Target, a PrcB C-terminal domain-containing protein from Bacillus: MMSKRKIGIMLLLSITTSVFVGCSNENTLMKKDTWTVKELKTQKEIKYELLDESVLNEGDMKSWYEKSSKEKGVHSKTDKEYTYIVIADGKKFTTGYGIELFDVRKANKDIVVGYNVVEPEKNTSIEEKESYPHMILRIKAEDEKIVGKKIKEK

Starting design, a 90-residue minibinder: MFYSVEELERKFRESKDPEDRAVILFRLEQRLRQNVGVLPLEEQDEFRRRLEAGDNAALDFNAKEFSPETQRQFDRVAEVLRRLRAAEAQ

Predicted starting complex, target first:
Amino acid sequence: MMSKRKIGIMLLLSITTSVFVGCSNENTLMKKDTWTVKELKTQKEIKYELLDESVLNEGDMKSWYEKSSKEKGVHSKTDKEYTYIVIADGKKFTTGYGIELFDVRKANKDIVVGYNVVEPEKNTSIEEKESYPHMILRIKAEDEKIVGKKIKEK
Amino acid sequence: MFYSVEELERKFRESKDPEDRAVILFRLEQRLRQNVGVLPLEEQDEFRRRLEAGDNAALDFNAKEFSPETQRQFDRVAEVLRRLRAAEAQ
Repeated sequence: MMSKRKIGIMLLLSITTSVFVGCSNENTLMKKDTWTVKELKTQKEIKYELLDESVLNEGDMKSWYEKSSKEKGVHSKTDKEYTYIVIADGKKFTTGYGIELFDVRKANKDIVVGYNVVEPEKNTSIEEKESYPHMILRIKAEDEKIVGKKIKEK
Repeated sequence: MFYSVEELERKFRESKDPEDRAVILFRLEQRLRQNVGVLPLEEQDEFRRRLEAGDNAALDFNAKEFSPETQRQFDRVAEVLRRLRAAEAQ
């Protein structure tokens, strides 16, 4: 009689503890706008290729690329074989901007692209000229959502 | 914050935290991996595997697909990475 009640209480505590820890950690990371390199590296690796625009030079893919490379955000388009990803930071009024890609990882159900914007160096020659800093990559075709996370030093 | 390759080397040598040093090596490796992005997927994947395994022969990489500017950028990062790997091994 007493042992059955004690066993039941132990089981409830174990279940409650496990659920809280697991759910809290994953939700916390995905809610964050920025990640550290350590946080990024805890997630499952995704193989990726960097591309230049010549790979996206025809048809609907070209039209998609031309629009995506000029709009701030992480954009994706999937064909039969690949998901293509453009990381773009929108229009700039000077030269000197770029994208630093850290990695591509799978976090639970989402594909996470960890990146930063490279800003012009203070002591370099900067032209007052429109630019559209962006980077093109592809991964094996994925149905999951692609999200960008900025990377901080911590 | 973005750092030049030279600033990453300085931060590596000043750091007493092994985790900070490992992150700096990781950033340098990812920069090399991005330089080889013009190669076919199989060659990129082979380069990645060698780089992650610490194979310093991968740091002497050159490719006809590289522009001279890309090769110079690759070589500069590779030179720093080689030095820092050697320093960490001591």

The target's site combines a helix carrying V37 and K41, a stretch from E45 to L50, and a strand where F102 lies between the acidic E100 and D103. The binder meets it with helices 2 and 3 and its N-terminal loop. Every structure and every effect on binding described here is computed, not measured. Each variant is built on and compared with the working design, the best so far.

## Variant 1

Q: What does F2→Y/Q30→D do?

A: It is predicted to destabilize the complex greatly. Originally, loop residue F2 rests against target E100 and V118, while Q30 in helix 2 hydrogen-bonds to target Y48 and the F102 backbone. The variant cannot be placed reliably. Aspartate may suit this acidic area poorly, but the pair does not isolate it.

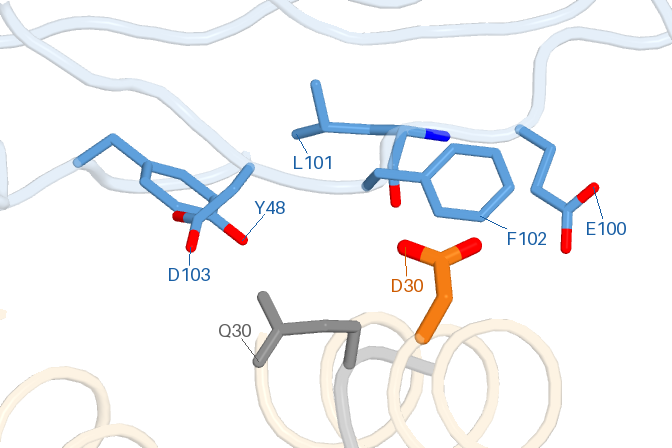
Q30→D near target Y48, E100 and F102, with the old side chain gray, the new one orange and target residues blue. The close-ups each come from a single predicted structure, whose polar contacts are dashed; the discussion ignores those that don't recur across predictions.

## Variant 2

Q: Does M1→S matter at the binder's N-terminus?

A: The score is essentially unchanged. Methionine only grazes target E153, and serine finds no lasting partner. M1 stays.

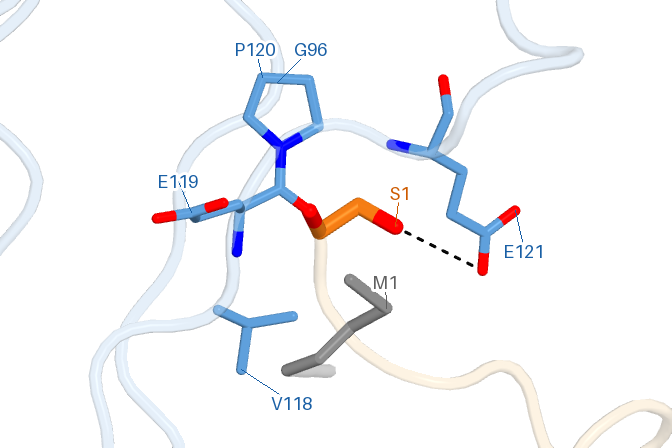
M1→S near target V118 and E121, with the old binder overlaid on the new pose.

## Variant 3

Q: What about F2→Y alone?

A: It scores about level and is not kept. Tyrosine still touches target V118 but leaves E100, the pose shifts, and binder Q30 loses its bond to the target backbone. This points to Q30→D, alone or in combination, as the trouble in variant 1.

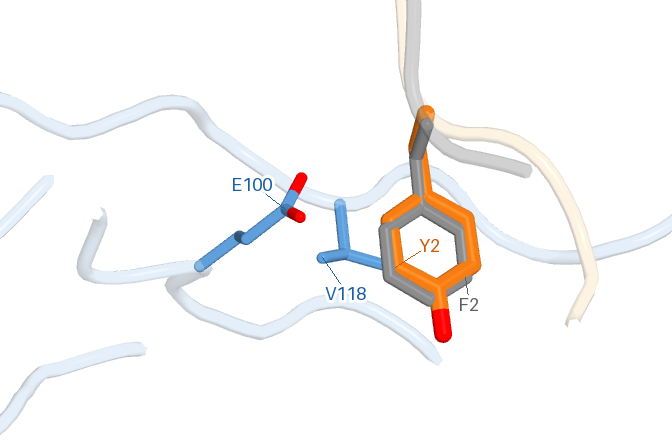
F2→Y beside target E100 and V118.

## Variant 4

Q: How does F26→K fare in helix 2?

A: It is far inferior by the score. Phenylalanine lies against target V37 and K41, whereas lysine yields no dependable pose. Losing a hydrophobic ring and putting positive charge beside target K41 probably both hurt.

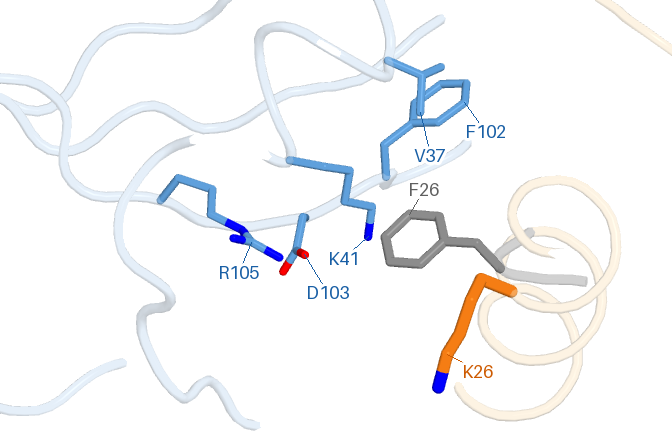
F26→K among target V37, K41 and F102.

## Variant 5

Q: And R27→Y, one position along?

A: This change is predicted to destabilize the complex. Arginine forms salt bridges with target E100 and E153 and leans on F102. Tyrosine touches target V37 and F102 in a shifted pose, but cannot replace the charge pairing, which likely explains the loss.

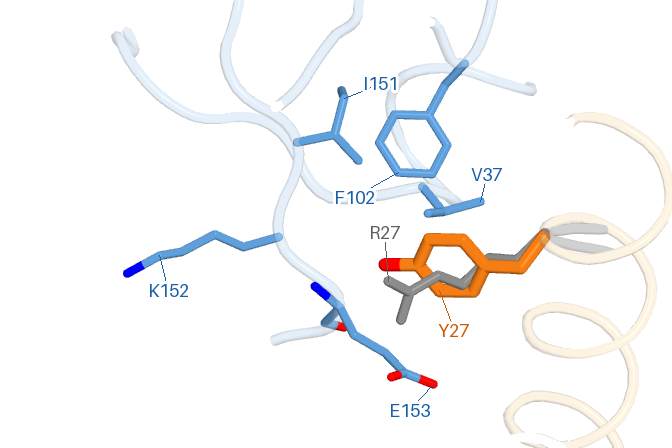
R27→Y near target V37, F102 and E153, with the old binder overlaid on the new pose.

## Variant 6

Q: What follows from E19→I/V23→D in helix 2?

A: The pair is inferior by the score. Isoleucine gives up E19's faint contact with target K38. Aspartate still meets target V37, but a charge is plausibly a poorer neighbour for it than valine. Either change could be responsible.

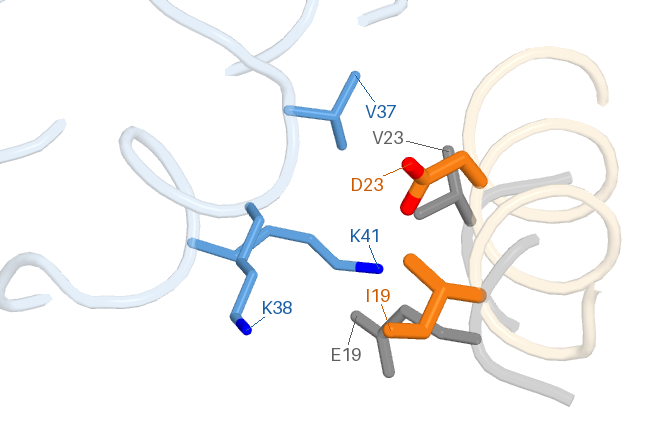
E19→I/V23→D near target V37, K38 and K41.

## Variant 7

Q: How does Y3→F/Q34→K compare?

A: Predicted stability holds steady, and neither change is kept. Loop position 3 loosens its contact with target E153. In helix 2, Q34 touches target L50 and L101 and bonds to the L101 backbone. Lysine instead reaches target M135 and the I99 backbone, perhaps an even trade.

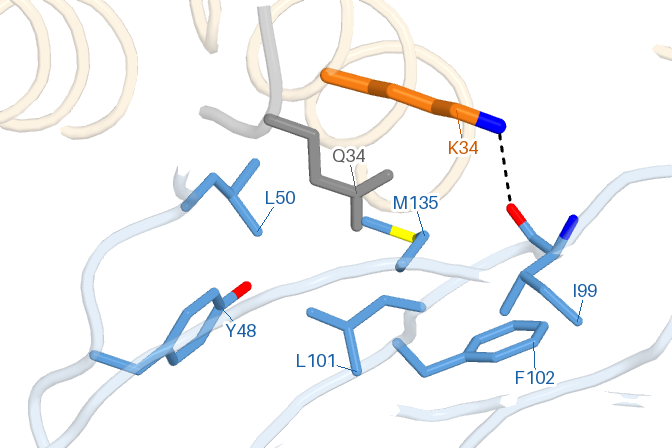
Q34→K among target L50, I99, L101 and M135.

## Variant 8

Q: What happens with R33→H/E52→A?

A: It roughly ties with the working design, which stays. In helix 2, histidine remains against target Y48 and trades arginine's salt bridge with D103 for a hydrogen bond to that tyrosine. In helix 3, alanine removes a negative charge near target E45. A loss and a gain may cancel.

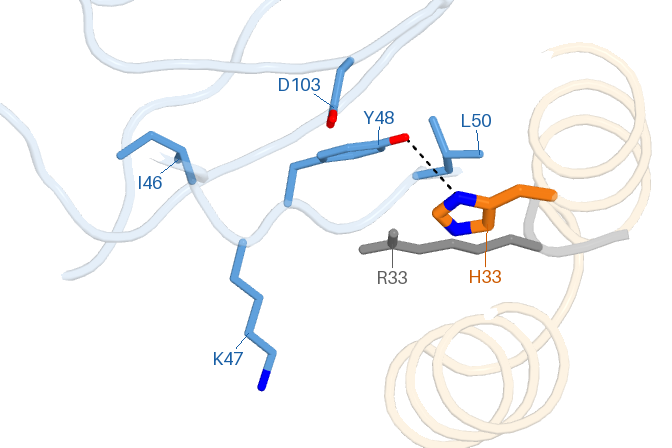
R33→H beside target Y48 and D103.

## Variant 9

Q: Where does R27→H/Q44→K land?

A: It is far inferior by the score. No reliable pose remains to compare with R27's salt bridges or Q44's contact from helix 3 to target E49. Mostly neutral histidine would replace arginine's charge poorly, though lysine may contribute too.

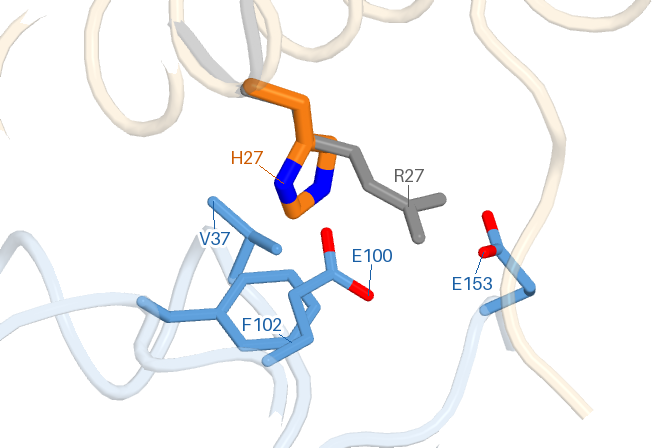
R27→H near target E100, F102 and E153, with the variant overlaid on the earlier pose.

## Variant 10

Q: What is the effect of R33→A/L41→P?

A: It is predicted to destabilize the complex. Alanine loses target Y48 and D103 and merely brushes L50. Proline in helix 3 keeps leucine's contact with target E49. The pose shifts, and a new bond from binder R48 to the target Y48 backbone apparently fails to compensate.

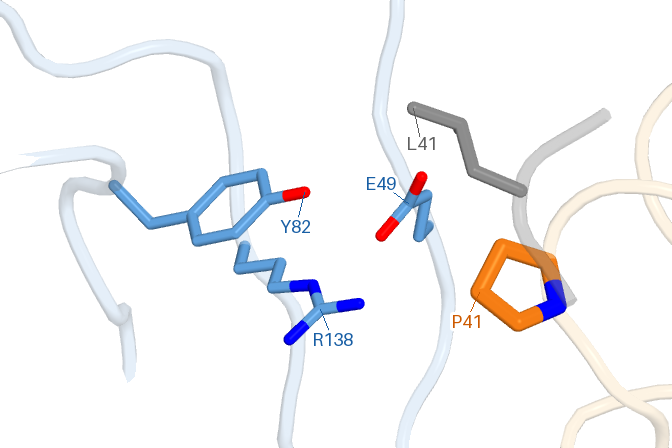
L41→P near target E49, Y82 and R138.

## Variant 11

Q: What does E52→S do in helix 3?

A: It is predicted to stabilize the complex greatly, and enters the working design. Serine has no settled target contact here, but the repulsion with target E45 is gone. Elsewhere, binder F26, R27 and Q30 settle against target L40, E153 and D103 respectively, though Q30 loses its backbone bond. Charge relief is a plausible cause, provided R33→H masked a similar benefit from alanine in variant 8.

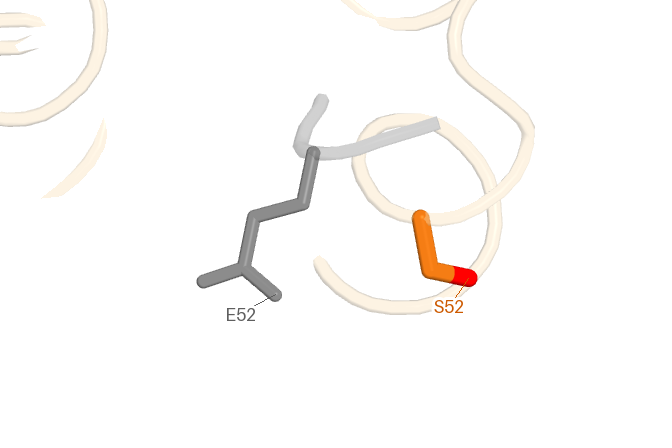
E52→S with the old binder overlaid on the new pose and no target residue close enough to draw.

## Variant 12

Q: How does F2→K/L41→F fare?

A: It is superior by the score, and both changes carry forward. In the working design, L41 now sits among target K47, Y48, E49, Y82, I139 and K140. Phenylalanine keeps these neighbours and adds R138, perhaps filling the space better. K2 only skims target E100 and V118, where F2 lay against G98, I99 and V118. Neither change can be credited alone.

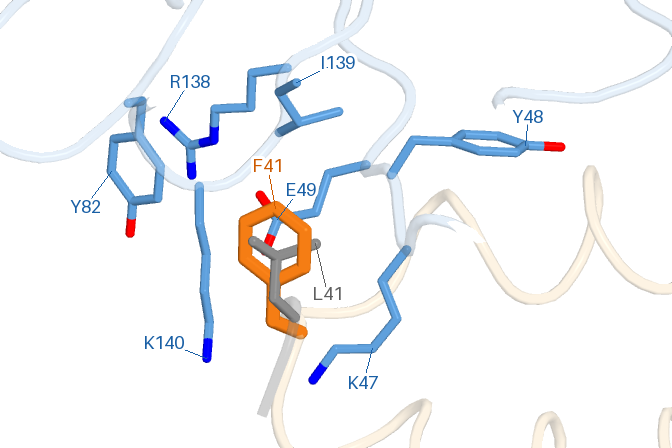
L41→F among target Y48, Y82, R138 and I139.

## Variant 13

Q: What comes of L39→V/F41→Y?

A: The pair is predicted to destabilize the complex sharply. Loop position 39 loses a glancing contact with target E49. Tyrosine retains target K47 and E49 but loses Y48, Y82 and R138 through K140, suggesting that its hydroxyl fits this pocket poorly.

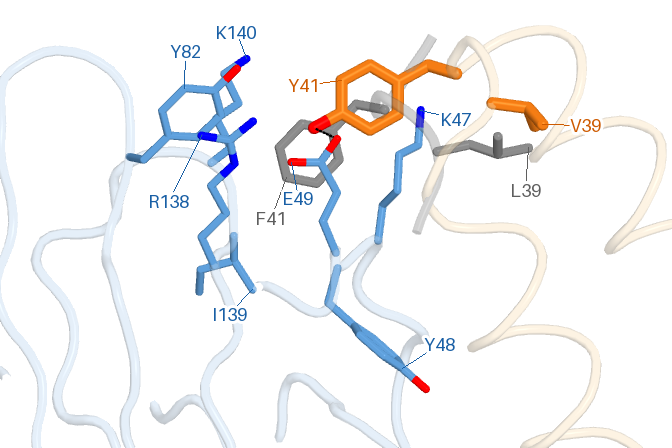
L39→V/F41→Y near target K47, E49 and Y82.

## Variant 14

Q: What about Q44→N/S52→N in helix 3?

A: It is far inferior by the score. Q44 now hydrogen-bonds to the target Y48 backbone and S52 to target E45, and the asparagines do the same. Some contacts elsewhere vanish, including binder R48 against target K47, but the local ones do not explain so large a drop.

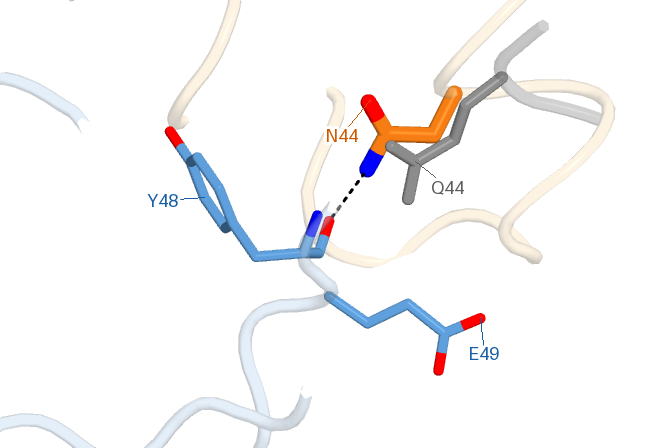
Q44→N beside target Y48 and E49.

## Variant 15

Q: How does F26→W/F41→N compare?

A: It is predicted to destabilize the complex severely. Tryptophan keeps target V37, K41 and F102 while exchanging L40 for D103. Asparagine retains only target K47 from the pocket that phenylalanine filled. Vacating that pocket is a likely cost, although the bulkier ring at 26 may share the blame.

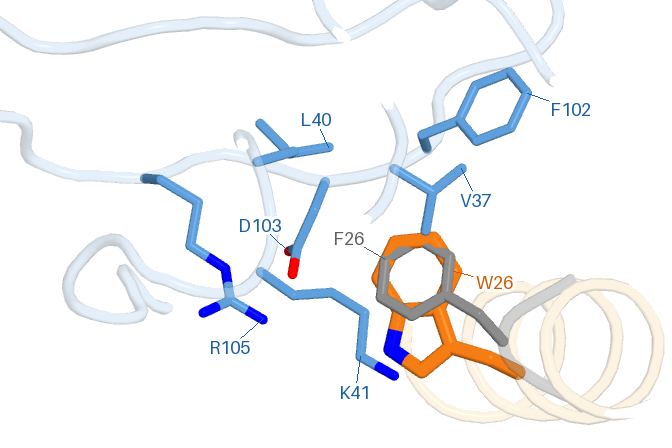
F26→W among target V37, L40, K41 and F102.

## Variant 16

Q: What does Q30→S/R33→K do in helix 2?

A: It is predicted to stabilize the complex, and both changes join the working design. Where Q30 bonds to the target backbone at L101, serine bonds at L101 and F102. Lysine keeps the salt bridge with target D103 and adds E45, though it remains near the positive R105. Binder K2 also pairs with target E153. Better polar pairing probably helps, but the changes are not tested separately.

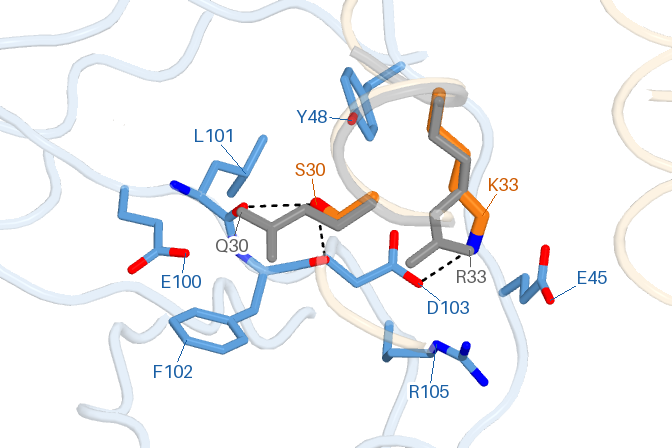
Q30→S/R33→K near target E45, L101, F102 and D103.

## Variant 17

Q: Where does K33→W/L39→V land?

A: It is far inferior by the score. Tryptophan lies against target Y48 in a shifted pose, without lysine's salt bridges to E45 and D103. Valine, like leucine, hardly reaches target E49. The lost charge is the visible suspect, but L39→V also appears in variant 13 and cannot be cleared.

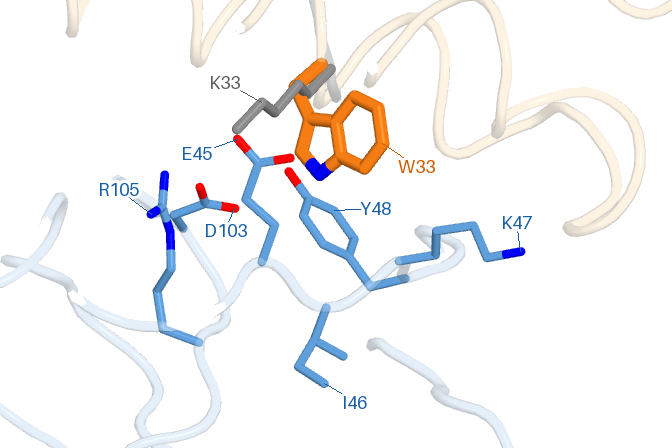
K33→W near target E45, Y48 and D103.

## Variant 18

Q: Does G37→A matter in helix 2?

A: Predicted stability is about the same, so glycine stays. Alanine preserves the main-chain hydrogen bond with target L50 and nestles against Y48, E49 and L50, with no evident benefit.

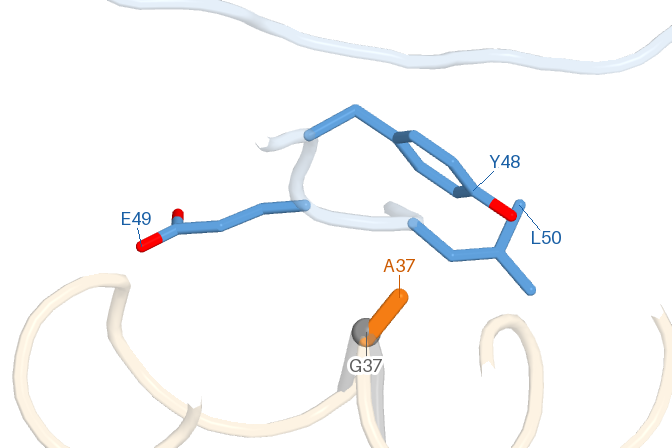
G37→A beside target Y48, E49 and L50.

## What this target wants

The best design carries F2→K/Q30→S/R33→K/L41→F/E52→S and is far superior to the start by the score, with a confidently modelled interface.

Its sequence: MKYSVEELERKFRESKDPEDRAVILFRLESRLKQNVGVLPFEEQDEFRRRLSAGDNAALDFNAKEFSPETQRQFDRVAEVLRRLRAAEAQ

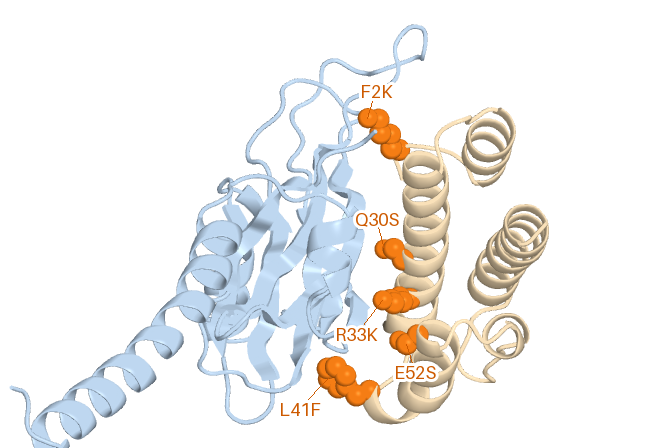
The final complex, with the target pale blue, the binder pale orange and side chains that differ from the start as orange spheres.

In helix 2, the predictions favor hydrophobic V23 and F26 against target V37, and positive side chains facing the target's acids: R27 toward E100 and E153, and K33 toward E45 and D103. Between them, they favor a neutral hydrogen-bonding residue at 30 to meet the target backbone.

In helix 3, they favor phenylalanine at 41 in the pocket around target Y82, glutamine at 44, and a small, uncharged serine at 52 near target E45. Binder positions 1, 2, 3, 34 and 37 appear more tolerant.

The predictions argue against lysine at 26, losing arginine at 27, and glutamate at 52. On the weaker evidence of paired changes, they also disfavor aspartate at 23 or 30, tryptophan at 33, and polar groups at 41.